Reading a minibinder interface with thioredoxin domain-containing protein 17

The target, thioredoxin domain-containing protein 17: MAPYTELKVQGYEEFTKVVKEHEDKNVFVYFTGNKNEQGVSWCPDCVKAEPVVRSQMEYLPEDSIFIFCQVGERPYWKDSGNAFKKILKLRGVPTLLRYGTAQKLEEEECFDANLVQMMFTEE

The starting 80-residue minibinder: DLEEARRTGKVTARQYRRALRRMKRLIEEAKRLGKDPEEVRRFEAILRRLEGYDERADSLMWYYLLAHIMIEKVQELLRQ

Modelled complex:
């Protein structure tokens, strides 16, 4: 089976550039608070969700794009005027979504492996 | 109900609301029986988000499937 492609981006500008380049593909985005030098996100829910999301990535469709998006540091994220909240209408982190659809898993929904699997397999 | 929705590819707002009412009753039962309160709170939070989803919007079928997975998870909690 051909694998998915994982792309890592930081910040809104880089995110929009990458997602625009892959408009013709199945694009899944995992939004998380930035990781520190030890690889730990400032967002406790993101720390809990990430291993669950990664455990289900084998279910990603062939030729799909998985974008790992660090949204910014905690002060930036807490600013209600940040581009993710204002333009993309993102309500929280973690969020796992299928880009271009209304399908999203928000916060504690990302802790459930079966829901993550459904995100990757059900259209 | 679920099997029929999968067969037709369609779900109605009434079917969605019925699934959420069933989920709510199961969560209330888990709470009454003293099941793990952290899990109960998690299911309650998820139910609130599902209740807030606009049942006239896109992806209703996808959220209907989500609700049924949650129903199965609450039933598992009840069996513990």

The target site includes a hydrophobic patch (Leu105, Leu115, Met118, Met119), an acidic run from Glu106 to Glu109, and a loop leading through Ala102 into a strand. Binder helix 4 lies over the patch, and helix 3 faces the acidic run. Every structure and binding change here is computed from modelled interfaces, not measured.

Each variant is made from, and compared with, the working design, meaning the best so far. Mutations are always in the binder, and residues numbered above 80 are always the target's.

1. Trp62 in helix 4 rests against the target's Gln103, Leu105, Met118, Met119 and Glu122. What happens to binding on mutating tryptophan 62 to threonine? Predicted binding deteriorates sharply, and the binder has no reliable placement. Threonine is probably too small and polar to cover the patch.

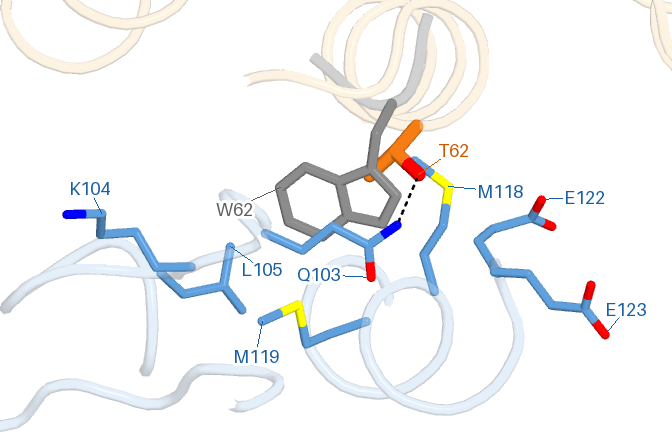
Tryptophan 62 (gray) to threonine (orange), with target residues in blue, including Leu105, Met118 and Met119. The close-ups each come from a single predicted structure, whose polar contacts are dashed; only those that persist from model to model count as bonds in the text.

2. Arg49 in helix 3 lies against Glu106 and Glu109. Is the arginine 49 to asparagine variant predicted to bind more strongly? No, it appears comparable. Asn49 hydrogen-bonds to Arg91 and Glu109, which may offset the lost positive charge.

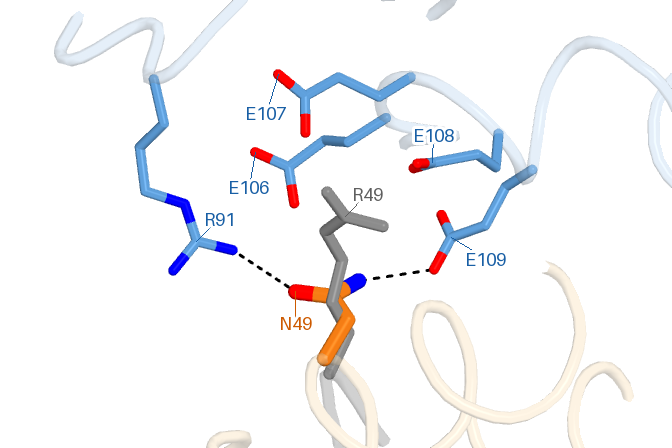
Arginine 49 to asparagine, with target Arg91, Glu106 and Glu109.

3. Lys73 in helix 4 forms a salt bridge with Asp112 and a hydrogen bond with Asn114. Is lysine 73 to arginine deleterious? No, it is predicted to be neutral. Arginine keeps both interactions, so either long, positive side chain seems to serve.

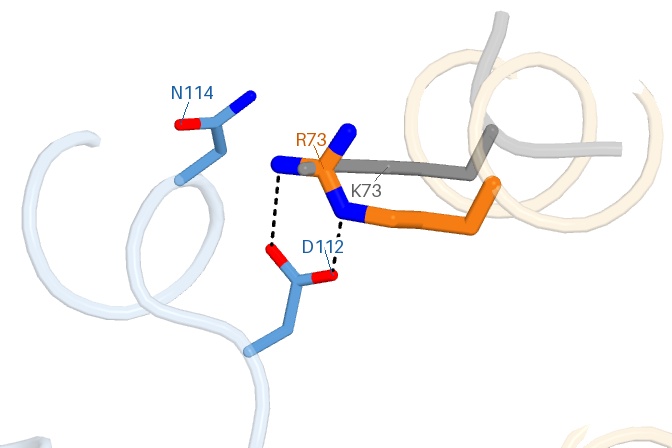
Lysine 73 to arginine, with target Asp112 and Asn114.

4. Arg49 meets the acidic run, Trp62 covers the patch, and Leu66 in helix 4 touches Leu115 and Met118. What happens when arginine 49, tryptophan 62 and leucine 66 all change to tyrosine? Modelled binding falls steeply, leaving no trustworthy pose. The new rings may fit poorly, but this variant cannot separate their effects.

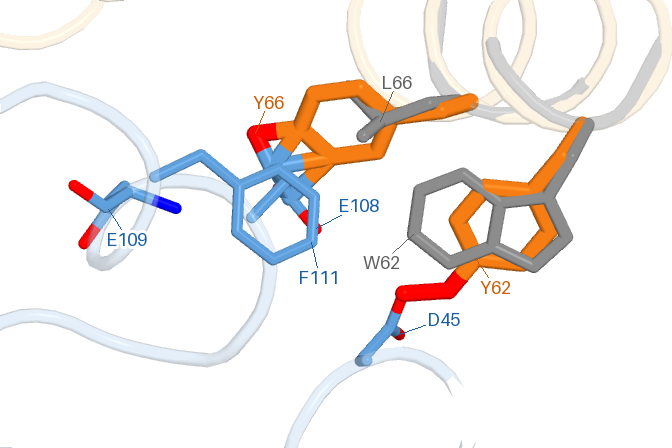
Tryptophan 62 and leucine 66 to tyrosine, with the earlier binder overlaid on the new pose and target Asp45, Glu108, Glu109 and Phe111 drawn.

5. Beside Trp62, Tyr63 hydrogen-bonds to the backbone of Ala102 and Lys104, while Lys73 pairs with Asp112. Is a variant with tryptophan 62 to tyrosine, tyrosine 63 to glutamate and lysine 73 to leucine predicted to bind more strongly? No, it appears far weaker, and its placement is uncertain. Making the binder more negative near an acidic surface may contribute.

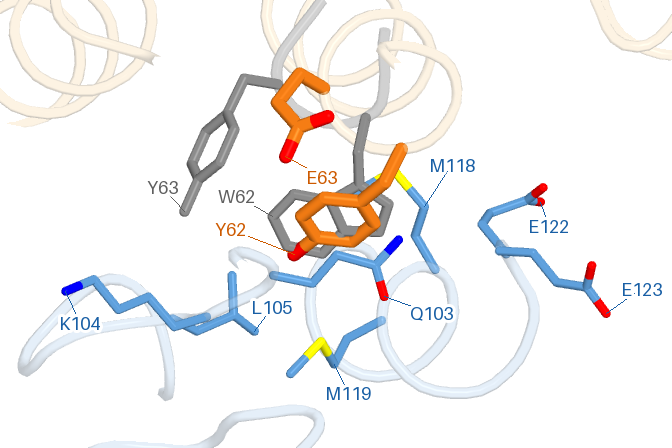
Tryptophan 62 to tyrosine and tyrosine 63 to glutamate, with target Gln103, Lys104 and Met118.

6. Is arginine 49 to tyrosine alone, opposite Glu106 and Glu109, deleterious? Yes, severely so in the prediction, and no dependable pose emerges. A rigid, uncharged ring probably suits these glutamates less well than arginine or compact asparagine. This mutation could suffice to explain variant 4.

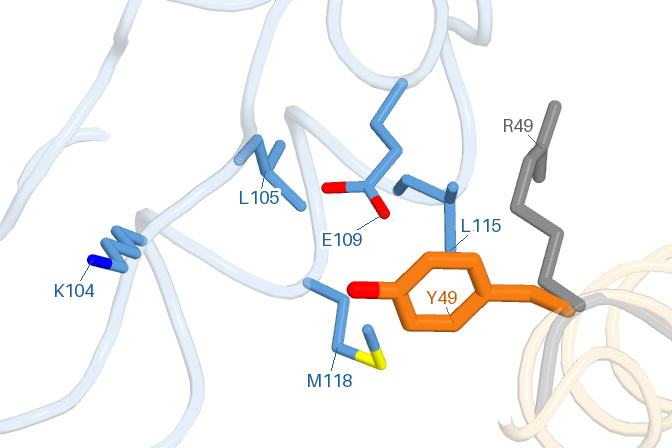
Arginine 49 to tyrosine, with the earlier binder overlaid on the new pose and target Lys104, Glu109 and Leu115 drawn.

7. Ala45 in helix 3 only grazes Glu108. What happens when the binder carries alanine 45 to lysine? Binding is predicted to improve, and this becomes the working design. Lys45 forms salt bridges with Glu107 and Glu108, which apparently outweigh Ile46 losing touch with Glu108. Lysine supplies reach and charge that alanine lacks.

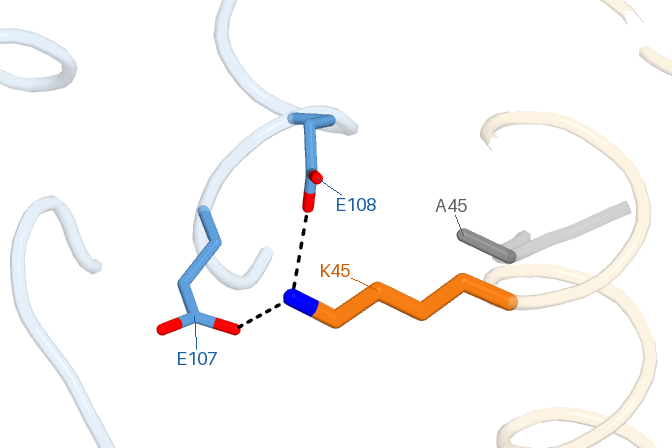
Alanine 45 to lysine, with target Glu107 and Glu108.

8. Arg42 in helix 3 touches Glu108, Tyr63 bonds to the target backbone, and Ile69 in helix 4 meets Leu115 and Met118. Do arginine 42 to glutamine, tyrosine 63 to glutamine and isoleucine 69 to leucine strengthen predicted binding? No, they weaken it. Gln42 touches Glu108 and Phe111, and Leu69 keeps both partners, but Gln63 makes no lasting contact. Losing tyrosine's hydrogen bonds is a plausible cause, though it is not tested alone.

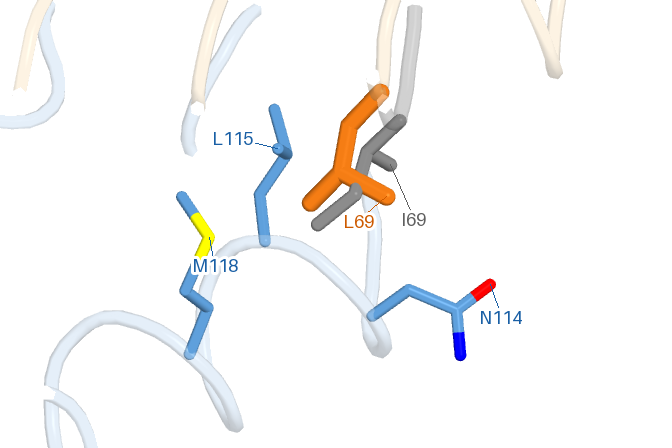
Isoleucine 69 to leucine, with target Asn114, Leu115 and Met118.

9. Ile46 in helix 3 touches Glu109, while Ile69 and Met70 in helix 4 share Leu115. Is combining isoleucine 46 to methionine, isoleucine 69 to lysine and methionine 70 to glutamine deleterious? Yes, the computed loss is large. Met46 and Lys69 keep the old partners, but Gln70 scarcely reaches the target. Placing charged and polar groups by the hydrophobic patch is probably costly.

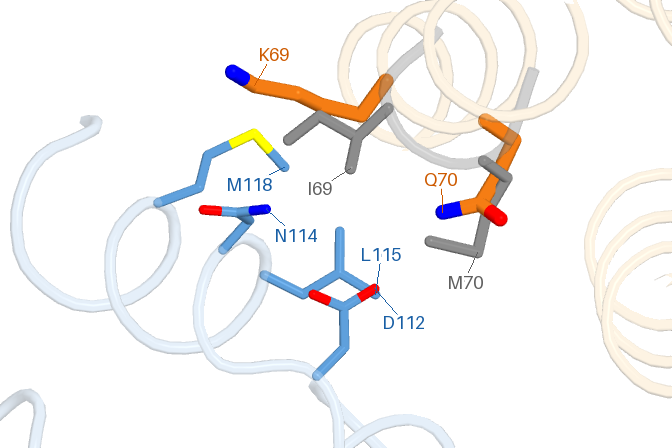
Isoleucine 69 to lysine and methionine 70 to glutamine, with target Asp112, Leu115 and Met118.

10. Trp62 still spans Leu105, Met118 and Met119. What happens with tryptophan 62 to phenylalanine? Predicted binding stays level, and the mutation is not adopted here. Phe62 keeps all of tryptophan's partners and also touches Lys104, suggesting that a smaller nonpolar ring is enough.

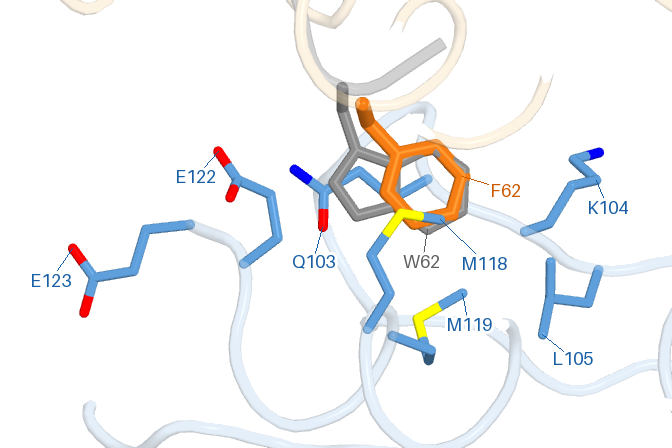
Tryptophan 62 to phenylalanine, with target Lys104, Leu105, Met118 and Met119.

11. Asp58, in the loop before helix 4, has no stable target contact, while Trp62 and Leu66 lie on the patch. Is a variant with aspartate 58 to glycine, tryptophan 62 to phenylalanine and leucine 66 to alanine predicted to bind more strongly? Yes, and all three mutations join Lys45 in the working design. Phe62 holds the patch, Gly58 and Ala66 only brush the target, and the binder gains contacts from Ser59 to Ala102 and from Leu65 to Met118. Since phenylalanine alone is neutral, a more flexible, less acidic loop or reduced crowding may help, but no single mutation can be credited.

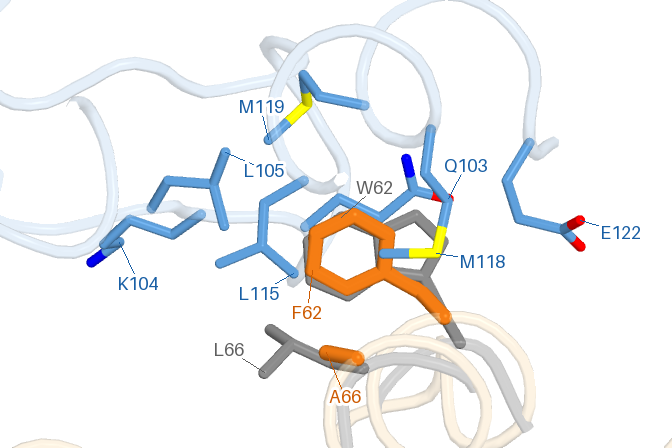
Tryptophan 62 to phenylalanine and leucine 66 to alanine, with target Leu105, Leu115 and Met118.

12. Ala13 in helix 2 has no regular target partner; in the loop, Ala57 skims Ala102 and Ser59 rests on it. Is combining alanine 13 to proline, alanine 57 to leucine and serine 59 to alanine deleterious? Yes, predicted binding declines. The loop contacts persist, while Arg49 shifts toward Glu107 and Glu108 and loses a hydrogen bond to the Lys104 backbone. Proline might disturb helix 2, but the contacts give no clear cause.

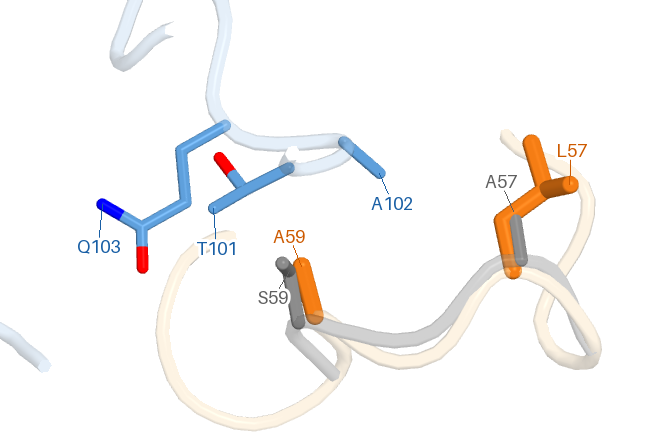
Alanine 57 to leucine and serine 59 to alanine, with target Thr101, Ala102 and Gln103.

13. Ile46 touches Glu108 and Glu109, Phe62 covers the patch, and Lys73 engages Asp112 and Asn114. What happens with isoleucine 46 to asparagine, phenylalanine 62 to leucine and lysine 73 to asparagine? Computed binding deteriorates greatly, with no credible pose. Removing both an aromatic ring and a salt bridge may leave helix 4 poorly anchored.

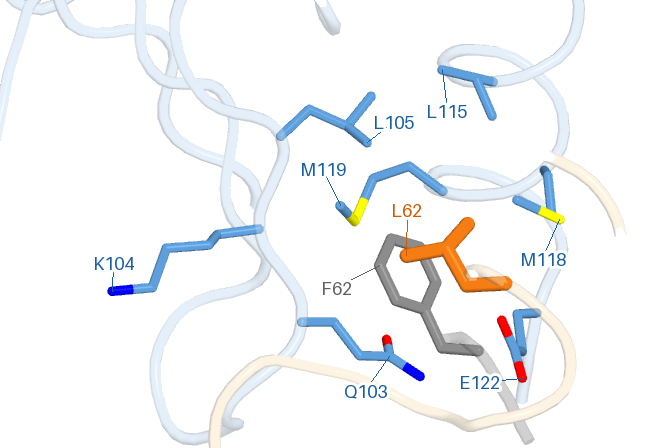
Phenylalanine 62 to leucine, with target Leu105, Met118 and Met119.

14. Arg6 in helix 1 now lacks a steady partner, Arg49 forms salt bridges with Glu106 and Glu109, and Leu65 in helix 4 touches Met118 and Glu122. Do arginine 6 to proline, arginine 49 to tyrosine and leucine 65 to phenylalanine strengthen predicted binding? No, the variant appears weaker. Phe65 keeps leucine's partners, and Tyr49 hydrogen-bonds to Glu107 but gives up the salt bridges and the bond to Lys104. That loss fits variant 6, although proline in a helix may also matter.

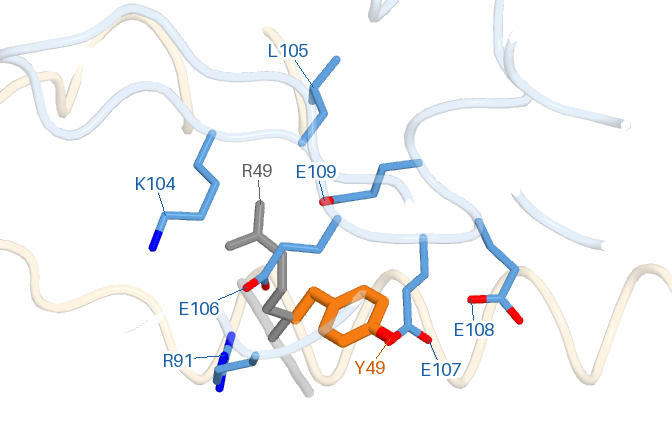
Arginine 49 to tyrosine, with target Glu106, Glu107 and Glu109.

15. Ser59 sits against Ala102. Is serine 59 to histidine deleterious? Yes, it is predicted to be very harmful. Yet His59 touches Thr101, Ala102 and Gln103 and hydrogen-bonds to Gln103, so the contacts do not explain the result. Perhaps the larger side chain strains the fit between the two loops.

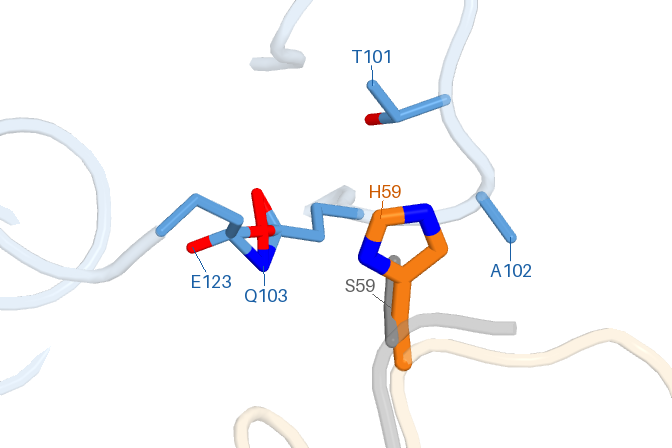
Serine 59 to histidine, with target Thr101, Ala102 and Gln103.

16. Phe62 lies across Leu105, Met118 and Met119. What happens with phenylalanine 62 to isoleucine? Expected binding drops drastically, and the binder cannot be placed with confidence. Hydrophobicity alone seems insufficient: branched isoleucine, like threonine, lacks the broad face that tryptophan and phenylalanine share.

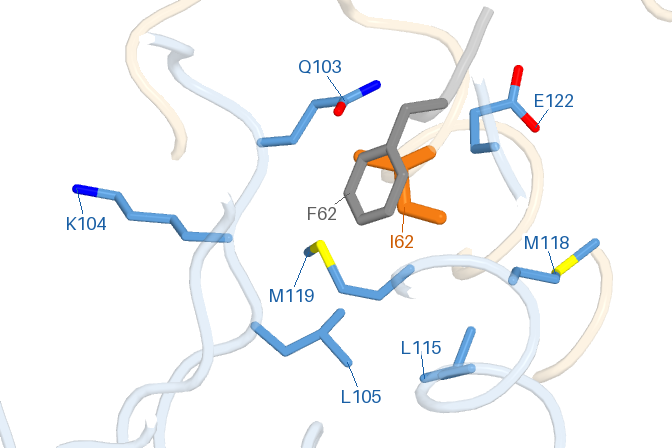
Phenylalanine 62 to isoleucine, with target Leu105, Met118 and Met119.

17. Arg6 makes no lasting contact, Leu65 meets Met118 and Glu122, and Ile69 touches Asn114, Leu115 and Met118. Is a variant with arginine 6 to alanine, leucine 65 to tyrosine and isoleucine 69 to leucine predicted to bind more strongly? No, it appears much weaker. Tyr65 keeps both partners, while Leu69 loses Met118. Poorer packing there may contribute, though so small a contact change hardly explains the whole drop.

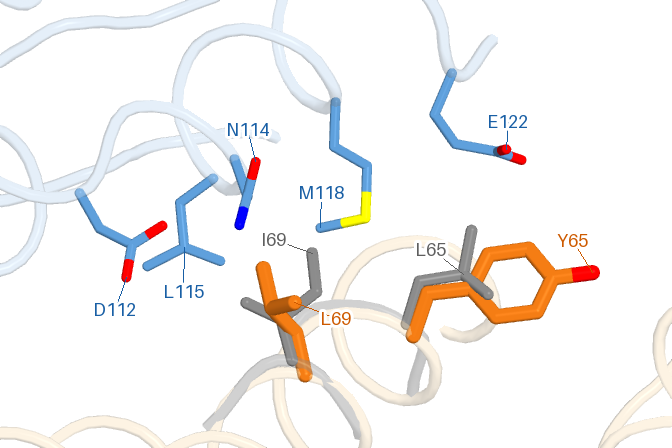
Leucine 65 to tyrosine and isoleucine 69 to leucine, with target Leu115, Met118 and Glu122.

18. Lys45 bridges Glu107 and Glu108, Leu65 touches Met118 and Glu122, and Lys73 pairs with Asp112. Is combining lysine 45 to arginine, leucine 65 to proline and lysine 73 to threonine deleterious? Yes, modelled binding suffers heavily. Arg45 retains only Glu108, Pro65 hardly reaches Met118, and Thr73 offers Asp112 a hydrogen bond in place of a salt bridge. Lost charge pairing and a proline distorting helix 4 are both plausible causes.

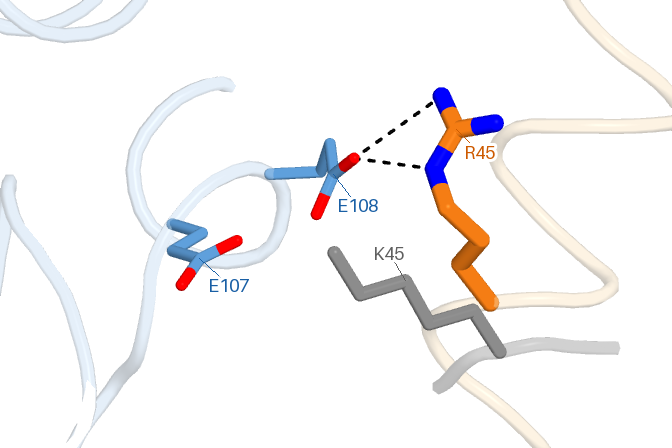
Lysine 45 to arginine, with target Glu107 and Glu108.

The best design overall is variant 11: DLEEARRTGKVTARQYRRALRRMKRLIEEAKRLGKDPEEVRRFEKILRRLEGYDERAGSLMFYYLAAHIMIEKVQELLRQ

It carries alanine 45 to lysine, aspartate 58 to glycine, tryptophan 62 to phenylalanine and leucine 66 to alanine. Its interface is confidently modelled, and it is predicted to bind far better than the starting design.

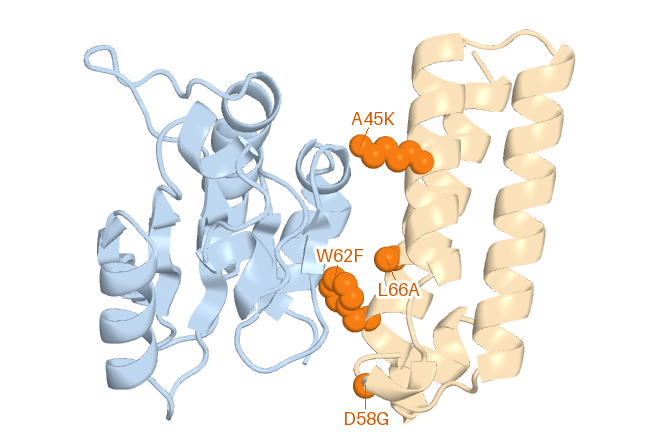
The final complex, with the target pale blue, the binder pale orange and side chains that differ from the start as orange spheres.

For this target, the predictions favor phenylalanine or tryptophan at binder position 62, supported on the hydrophobic patch by nonpolar Leu65, Ile69 and Met70, with Tyr63 bonding to the target backbone. They favor long, positive side chains facing the acidic residues: Lys45 for Glu107 and Glu108, lysine or arginine at 73 for Asp112, and arginine at 49, where asparagine also serves. Small residues suit position 59 and, at least in combination with Phe62, positions 58 and 66.

Single mutations argue against threonine or isoleucine at 62, tyrosine at 49 and histidine at 59. With less certainty, the combined variants argue against polar side chains at 69 and 70, removing the charge at 73, and prolines within helices.